User: The target is a winged helix domain-containing protein from an unclassified Vibrio.

Target sequence: DIVAPEPLWNAEEVCNHLASQGEIYKVSGLKALYHEVEANVAYINGEVIRVDENDSALLTSLCNEPVITSEQTVSPSGIALITDLVNKGYWFIEE

Starting nanobody, numbered sequentially along the chain: QVQLVESGGGLVQAGGSLRLSCAASGSTISNNIMGWYRQAPGKERELVAAIMRRGFVKYADSVKGRFTISRDNAKNTVYLQMNSLKPEDTAVYYCNFVKVESSPGYFEYYDYWGKGTPVTVSS

A model of the two together, with the target as the first chain:
Amino acid sequence: DIVAPEPLWNAEEVCNHLASQGEIYKVSGLKALYHEVEANVAYINGEVIRVDENDSALLTSLCNEPVITSEQTVSPSGIALITDLVNKGYWFIEE
Amino acid sequence: QVQLVESGGGLVQAGGSLRLSCAASGSTISNNIMGWYRQAPGKERELVAAIMRRGFVKYADSVKGRFTISRDNAKNTVYLQMNSLKPEDTAVYYCNFVKVESSPGYFEYYDYWGKGTPVTVSS
């Protein structure tokens, strides 16, 4: 089930969580499909997500891995995307 | 097309101050994420400061207490006030603008970068 967090996370909290080696988990069964030709496009829970080409690796990780960590270079736009995904309930942060 | 023009860099003595400006055109900066990054020779580009959509700010640990990011929506400009400068702050400073577009079923997240303004802090 997809449930938005209450209260919503802000980008600073997400950034700090990742910086402290925290993990962010994809909700079980959520569909995330990247575009095989355009590496900066994905379909996440039926929504089209287009990112800066510098964030293509993040998008690939969102589709292929069950967890996001700080191991990737996370741009300012990448943090904005991750924050929005958490607030939509597609990914979650454990307490 | 978003264009970002940095200014205010230069040579300054350790302990001194500089104020960097980044004027944006082609989009308004209100409710968007803006930030400053820097790259020293031989090092990777790193975050210095960012101001988030709802006014939250993030600073690199190395600059907390010395640098302040701010924006002036009327001038479509973001600033970085750099106080108590150290030689370790020597780098090219780049302005960043995150454009987030959202409509039903479609979302875009783009970065725009300036060309950079060099800052040298001498002993």

Advisor: All structures and outcomes here are computed predictions, with no binding measurements behind them.

User: Can I order I33R without worrying about losing binding?

Advisor: No, predicted binding drops sharply. Ile33, in the binder's CDR1, only grazes target Pro76 and Ala80, and with arginine the binder cannot be placed reliably. A long, charged side chain may not fit beside this nonpolar patch.

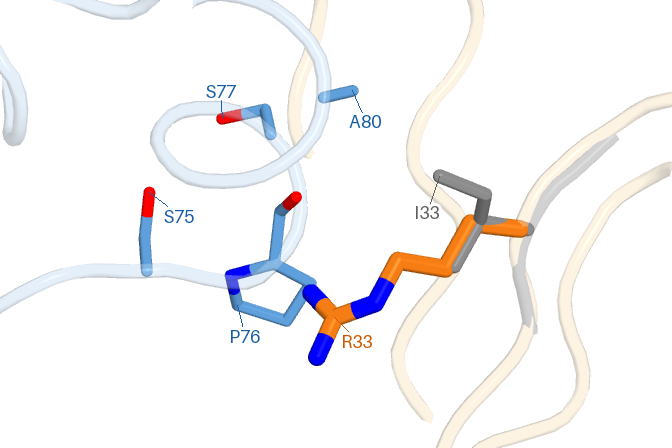
I33R overlaid on the earlier pose near target Pro76 and Ala80, with the old side chain gray, the new orange and the target blue. The close-ups each come from a single predicted structure, whose polar contacts are dashed; the text follows the consensus of the predictions, so the two can differ.

User: Does D111L reduce the binder's affinity?

Advisor: No, predicted affinity stays about the same. In CDR3, Asp111 hydrogen-bonds to target Ser75 and Ser77 but sits near the like charges of Asp52 and Asp55. Leucine simply rests against Asp52, so relief from repulsion may offset the lost bonds.

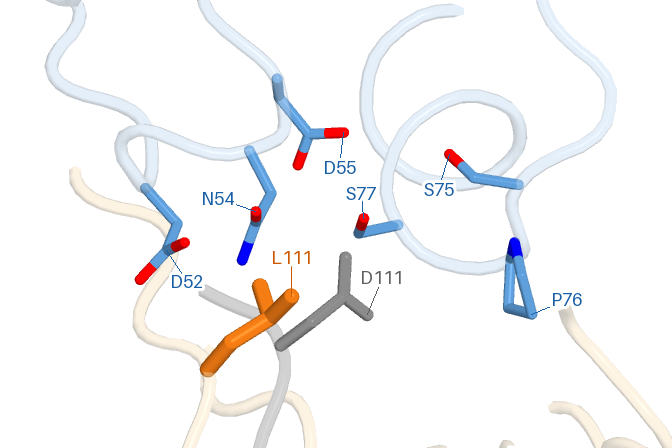
D111L beside target Asp52, Asp55, Ser75 and Ser77.

User: Would F107I make a stronger or weaker binder?

Advisor: Neither; the prediction is comparable. CDR3's Phe107 pairs its backbone with target Val48 and Arg50 while touching Glu47, Ile49 and Lys88. Isoleucine retains the pairing and the Ile49 contact, suggesting that the ring is dispensable.

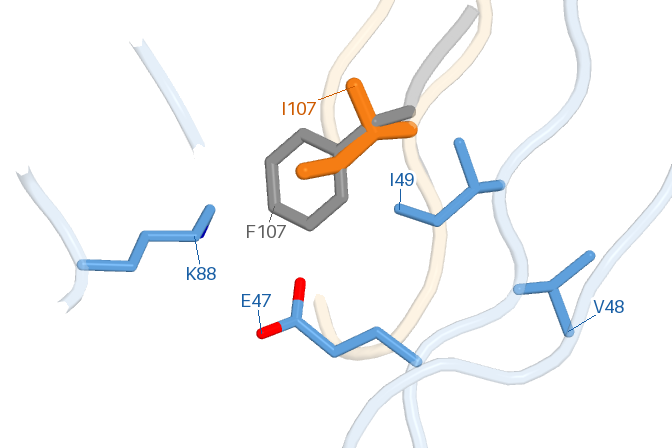
F107I with target Glu47, Val48, Ile49 and Lys88.

User: Any binding penalty from Y109F/Y110G?

Advisor: Yes, a large predicted penalty. CDR3's Tyr109 lies against target Ile49, Ala80 and Leu81 and hydrogen-bonds to Asp84. Phenylalanine, lacking the hydroxyl, shifts toward target Val51, Asp55 and Ser77. Glycine gives up binder Tyr110's contact with target Asp52 and may loosen the loop. Either substitution could be responsible.

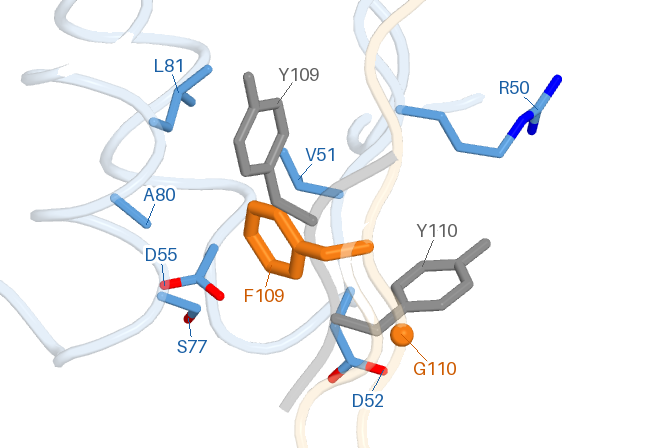
Y109F/Y110G among target Val51, Asp52, Asp55, Ser77, Ala80 and Leu81.

User: Does F107L weaken or strengthen the grip?

Advisor: It strengthens the predicted grip, and this variant becomes the parent sequence for further substitutions. Leucine keeps the backbone pairing and the contact with target Ile49, trading Glu47 and Lys88 for Asp84. Elsewhere, binder Phe56, Lys58 and Tyr109 reach target Ala11, Ile79 and Val51, respectively, so leucine may let the whole binder settle better.

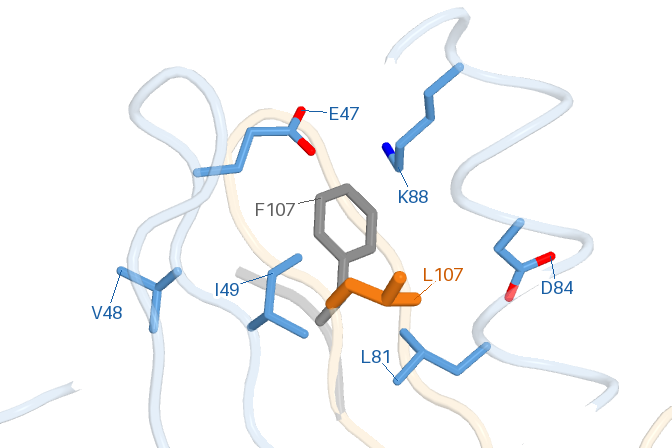
F107L with target Glu47, Ile49, Asp84 and Lys88.

User: Can I order V100T/S102R without risking binding?

Advisor: Yes, binding is expected to improve, and both join the parent sequence. In CDR3, Val100 only brushes target Asp84, and threonine makes no lasting contact. Arg102 forms a salt bridge with that aspartate, where serine had no stable partner. The bridge is a plausible cause, though this trial does not separate the substitutions.

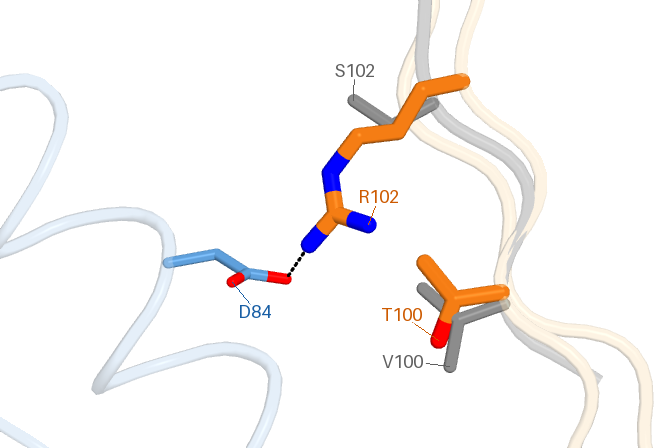
V100T/S102R near target Asp84.

User: Does M52F reduce affinity?

Advisor: Yes, predicted affinity falls. Met52 in CDR2 touches target Pro76 and Ile79. Phenylalanine keeps those and adds Ala11, but binder Arg53 loses its salt bridge to target Asp84, and binder Tyr109 leaves target Val51. The rigid ring may displace neighbors that flexible methionine accommodates.

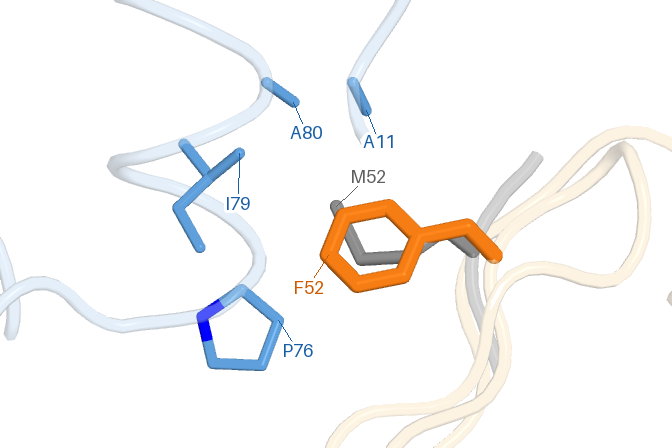
M52F against target Ala11, Pro76 and Ile79.

User: Would you call Y106E/D111N a stronger or weaker binder?

Advisor: Neither; it is predicted to match the parent sequence, which stays unchanged. Binder Glu106 keeps tyrosine's contact with target Val48 and adds a salt bridge to Arg50. Binder Asn111 replaces a like-charge encounter with hydrogen bonds to target Asp52 and Ser77. These look favorable, so the contacts do not readily explain the absence of a gain.

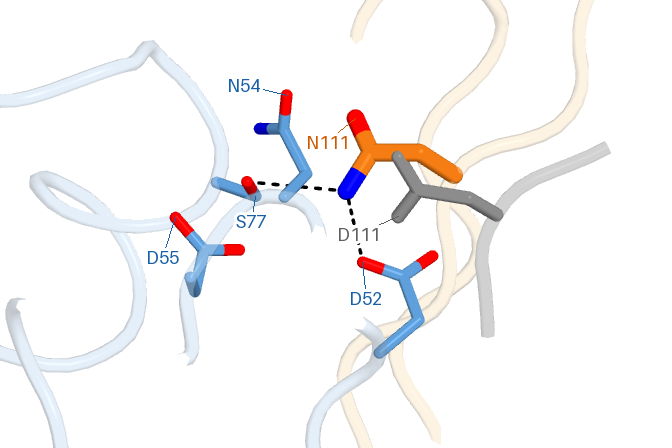
D111N with target Asp52, Asn54, Asp55 and Ser77.

User: Is there a binding penalty from Y110R/D111N?

Advisor: None; it is a predicted bonus, and both enter the parent sequence. Binder Asn111 again hydrogen-bonds to target Asp52 and Ser77 and touches Asn54. Binder Tyr110 had leaned on target Arg50, whereas arginine just skims Asp52. Removing a negative charge and adding a positive one plausibly suits this acidic target loop, but neither substitution can be credited alone.

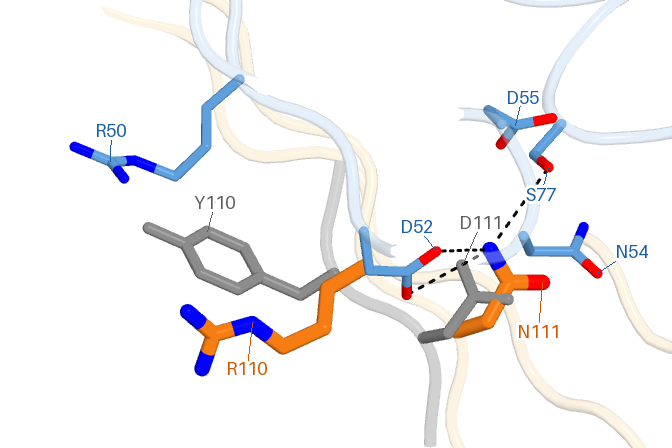
Y110R/D111N near target Arg50, Asp52, Asn54 and Ser77.

User: Does R102E loosen or tighten the grip?

Advisor: Neither, the modelled grip is essentially unchanged. The binder exchanges a salt bridge to target Asp84 for one to Lys88. That helix offers both charges a turn apart, which may be why either side chain serves. The parent sequence keeps arginine.

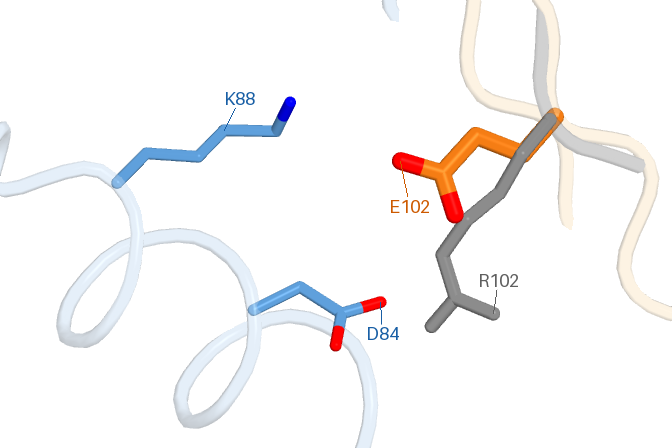
R102E with target Asp84 and Lys88.

User: Can I order I33L and count on keeping binding?

Advisor: No, binding is predicted to fall steeply. Both side chains touch target Pro76, so the contacts do not explain the loss. Together with I33R, it suggests that this binder position depends on isoleucine's particular shape.

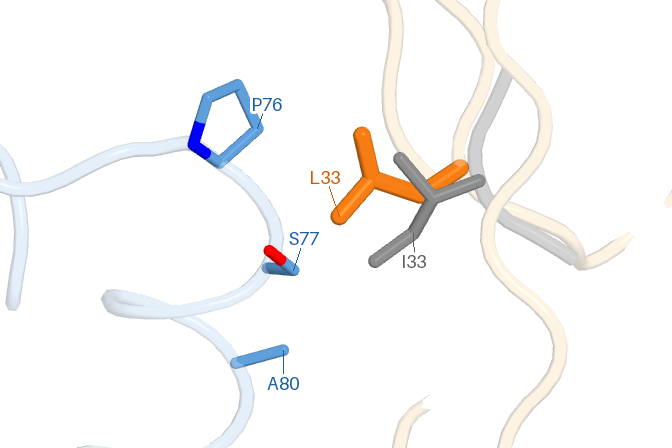
I33L beside target Pro76, Ser77 and Ala80.

User: Does L107W lower affinity for the target?

Advisor: No, it raises predicted affinity and is carried into the parent sequence. Leucine touches target Ile49 and Asp84. Tryptophan also reaches Leu81, Leu85, Lys88 and Tyr90 and hydrogen-bonds to Glu47, with the backbone pairing intact. Its broad ring appears to fill the space between the target's strand and helix while offering an NH to the acid. Binder Arg53 also regains its salt bridge to target Asp84, lost with Y110R/D111N.

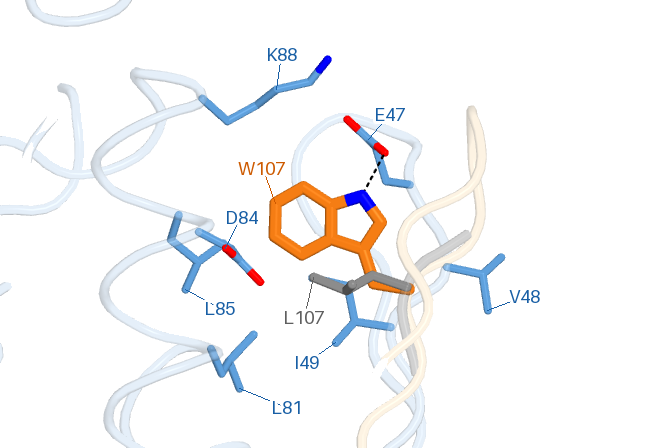
L107W among target Glu47, Ile49, Leu81, Asp84, Leu85 and Lys88.

User: With W107Y/Y109K, is the binder stronger or weaker?

Advisor: Much weaker, by prediction. Binder Tyr107 hydrogen-bonds to target Asp84 but lacks tryptophan's reach to Glu47, Leu85 and Tyr90. Binder Lys109 still touches target Ala80 and Leu81 and forms a salt bridge with Asp84. The new polar bonds apparently cannot replace the aromatic bulk, although each substitution's share is unclear.

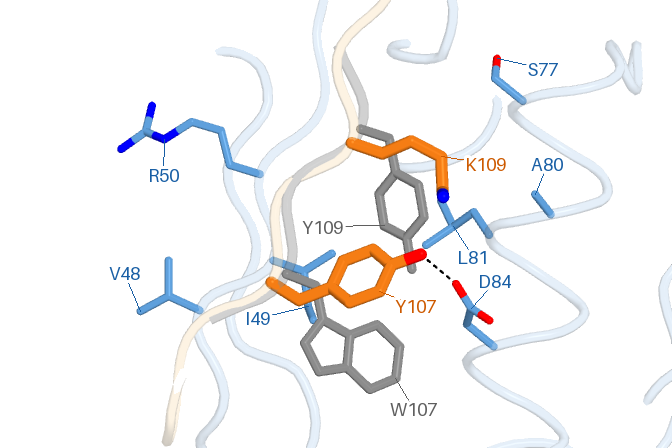
W107Y/Y109K with target Ile49, Ala80, Leu81 and Asp84.

User: Any penalty from E108Q/Y109M?

Advisor: Yes, a heavy computed penalty. Binder Gln108 rests against target Arg50 just as glutamate does. Binder Met109 keeps target Leu81 and picks up Ser77, but loses Ala80 and the hydrogen bond to Asp84. Binder Trp107 also loses its bond to target Glu47. The missing tyrosine is the likelier cause, though it is not isolated here.

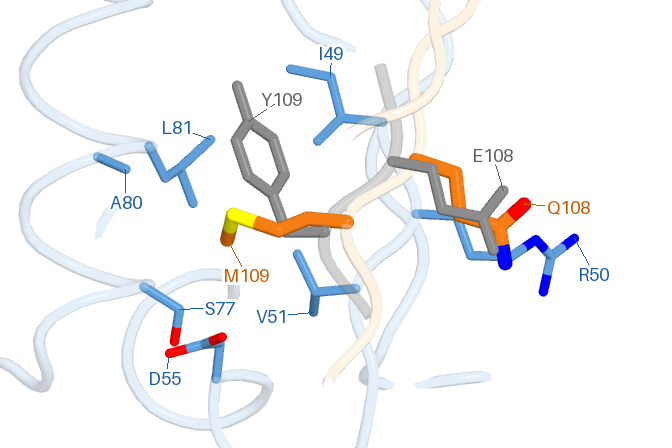
E108Q/Y109M near target Arg50, Ser77, Ala80 and Leu81.

User: Does V57P/W107L weaken or strengthen the hold on the target?

Advisor: It weakens the predicted hold. Leucine at binder position 107 keeps the backbone pairing, but its other contacts shrink to target Ile49 and Asp84, undoing an earlier gain. Neither valine nor proline at CDR2 position 57 steadily engages the target, though proline could disturb neighboring Phe56, which parts from target Ala11.

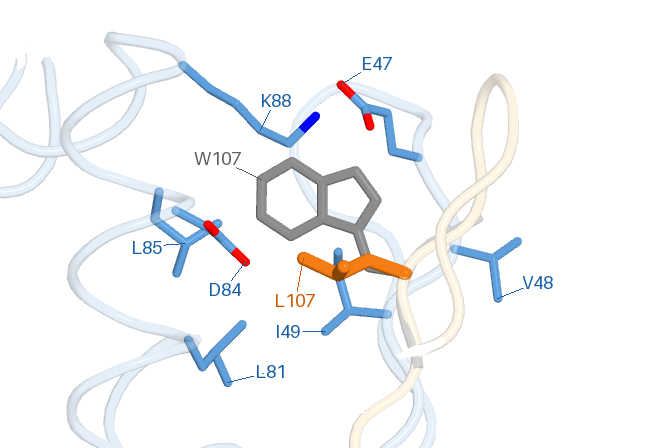
W107L with target Glu47, Ile49, Leu81, Asp84 and Leu85.

User: Can I order Y109L without fear of losing binding?

Advisor: No, a large drop is predicted. Leucine preserves the backbone bond to target Arg50 and the contact with Leu81, but loses Ala80 and the Asp84 hydrogen bond. This trial isolates binder Tyr109 and suggests that hydrophobicity alone cannot stand in for a ring tipped with a hydroxyl.

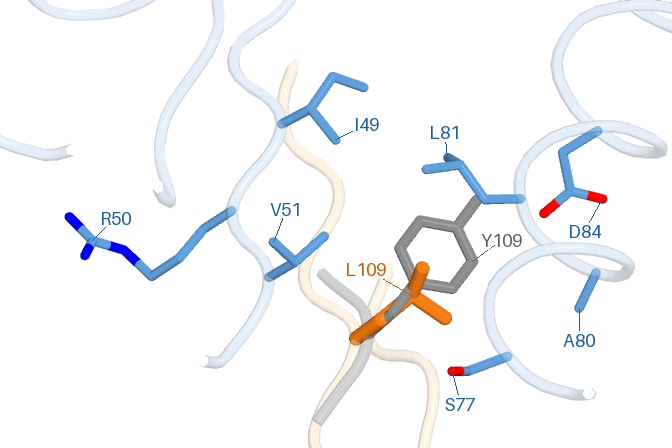
Y109L with target Arg50, Ala80, Leu81 and Asp84.

User: Does W107Y/N111Y reduce affinity?

Advisor: Yes, modelled affinity declines. Binder Tyr107 retains the backbone pairing and target Ile49 and Leu81, but gives up the rest of tryptophan's contacts. Binder Tyr111 hydrogen-bonds to target Asp55, Ser75 and Ser77, losing asparagine's side-chain bond to Asp52. Since that position stays well engaged, the smaller ring at 107 is the more plausible cause, though both may contribute.

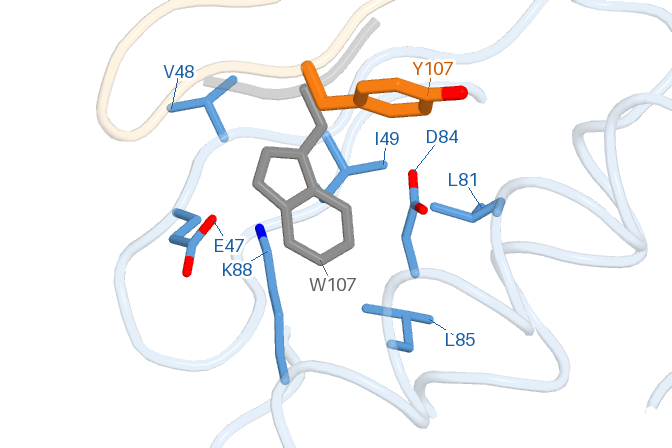
W107Y among target Glu47, Ile49, Leu81, Leu85 and Lys88.

User: Would F56L/G105D give a stronger or weaker binder?

Advisor: A far weaker one is predicted. CDR2's Phe56 covers target Ala11, Glu12 and Cys15, and leucine no longer reaches Cys15. In CDR3, Asp105 keeps glycine's backbone bond to target Val48. Such modest changes hardly explain the loss. The binder may need the flat ring, glycine's backbone freedom, or both.

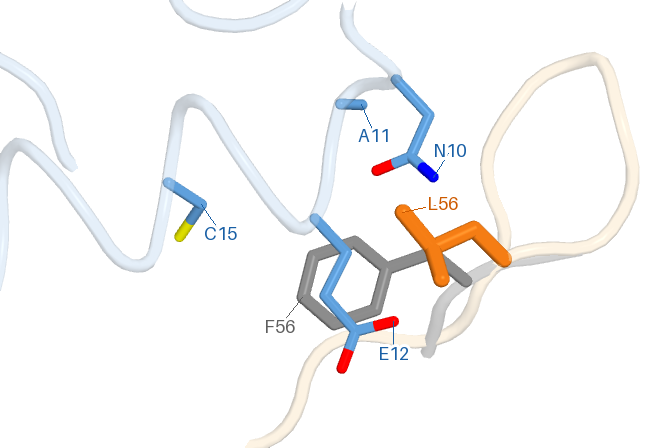
F56L beside target Ala11, Glu12 and Cys15.

User: Which design comes out best overall?

Advisor: The parent sequence carrying V100T/S102R/F107W/Y110R/D111N, all in CDR3. It is predicted to bind far better than the starting nanobody, with a confidently modelled interface.

Its sequence: QVQLVESGGGLVQAGGSLRLSCAASGSTISNNIMGWYRQAPGKERELVAAIMRRGFVKYADSVKGRFTISRDNAKNTVYLQMNSLKPEDTAVYYCNFVKTERSPGYWEYRNYWGKGTPVTVSS

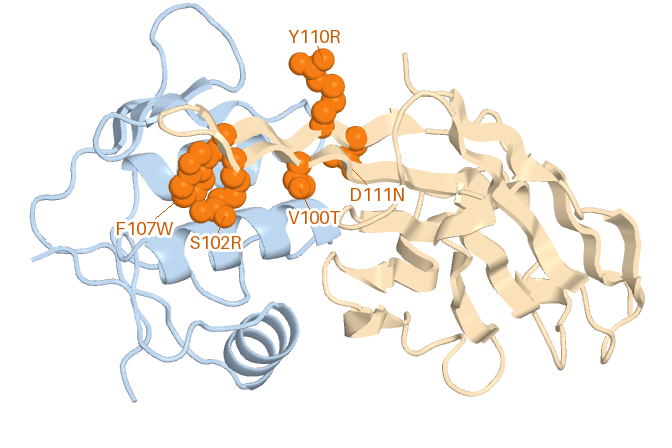
The final complex, with the target pale blue, the binder pale orange and side chains that differ from the start as orange spheres.

User: What does this target want from a binder?

Advisor: The predictions favor a CDR3 whose backbone, at positions 105, 107 and 109, pairs with the target strand at Val48 and Arg50. On that footing, they favor tryptophan at 107 to span strand and helix, and tyrosine at 109 to cover target Ala80 and Leu81 while hydrogen-bonding to Asp84.

Around this core, binder Arg110 with neutral Asn111 suits the acidic loop at target Asp52. Binder Thr100 with Arg102 is also favored, although either charge at 102 finds a partner. Outside CDR3, the predictions favor keeping binder Ile33 and Met52 against target Pro76, and binder Phe56 on the helix bearing target Ala11.

They argue against replacing binder Tyr109, shrinking Trp107, putting phenylalanine at 52, combining F56L with G105D, or exchanging Ile33, even for a residue as similar as leucine.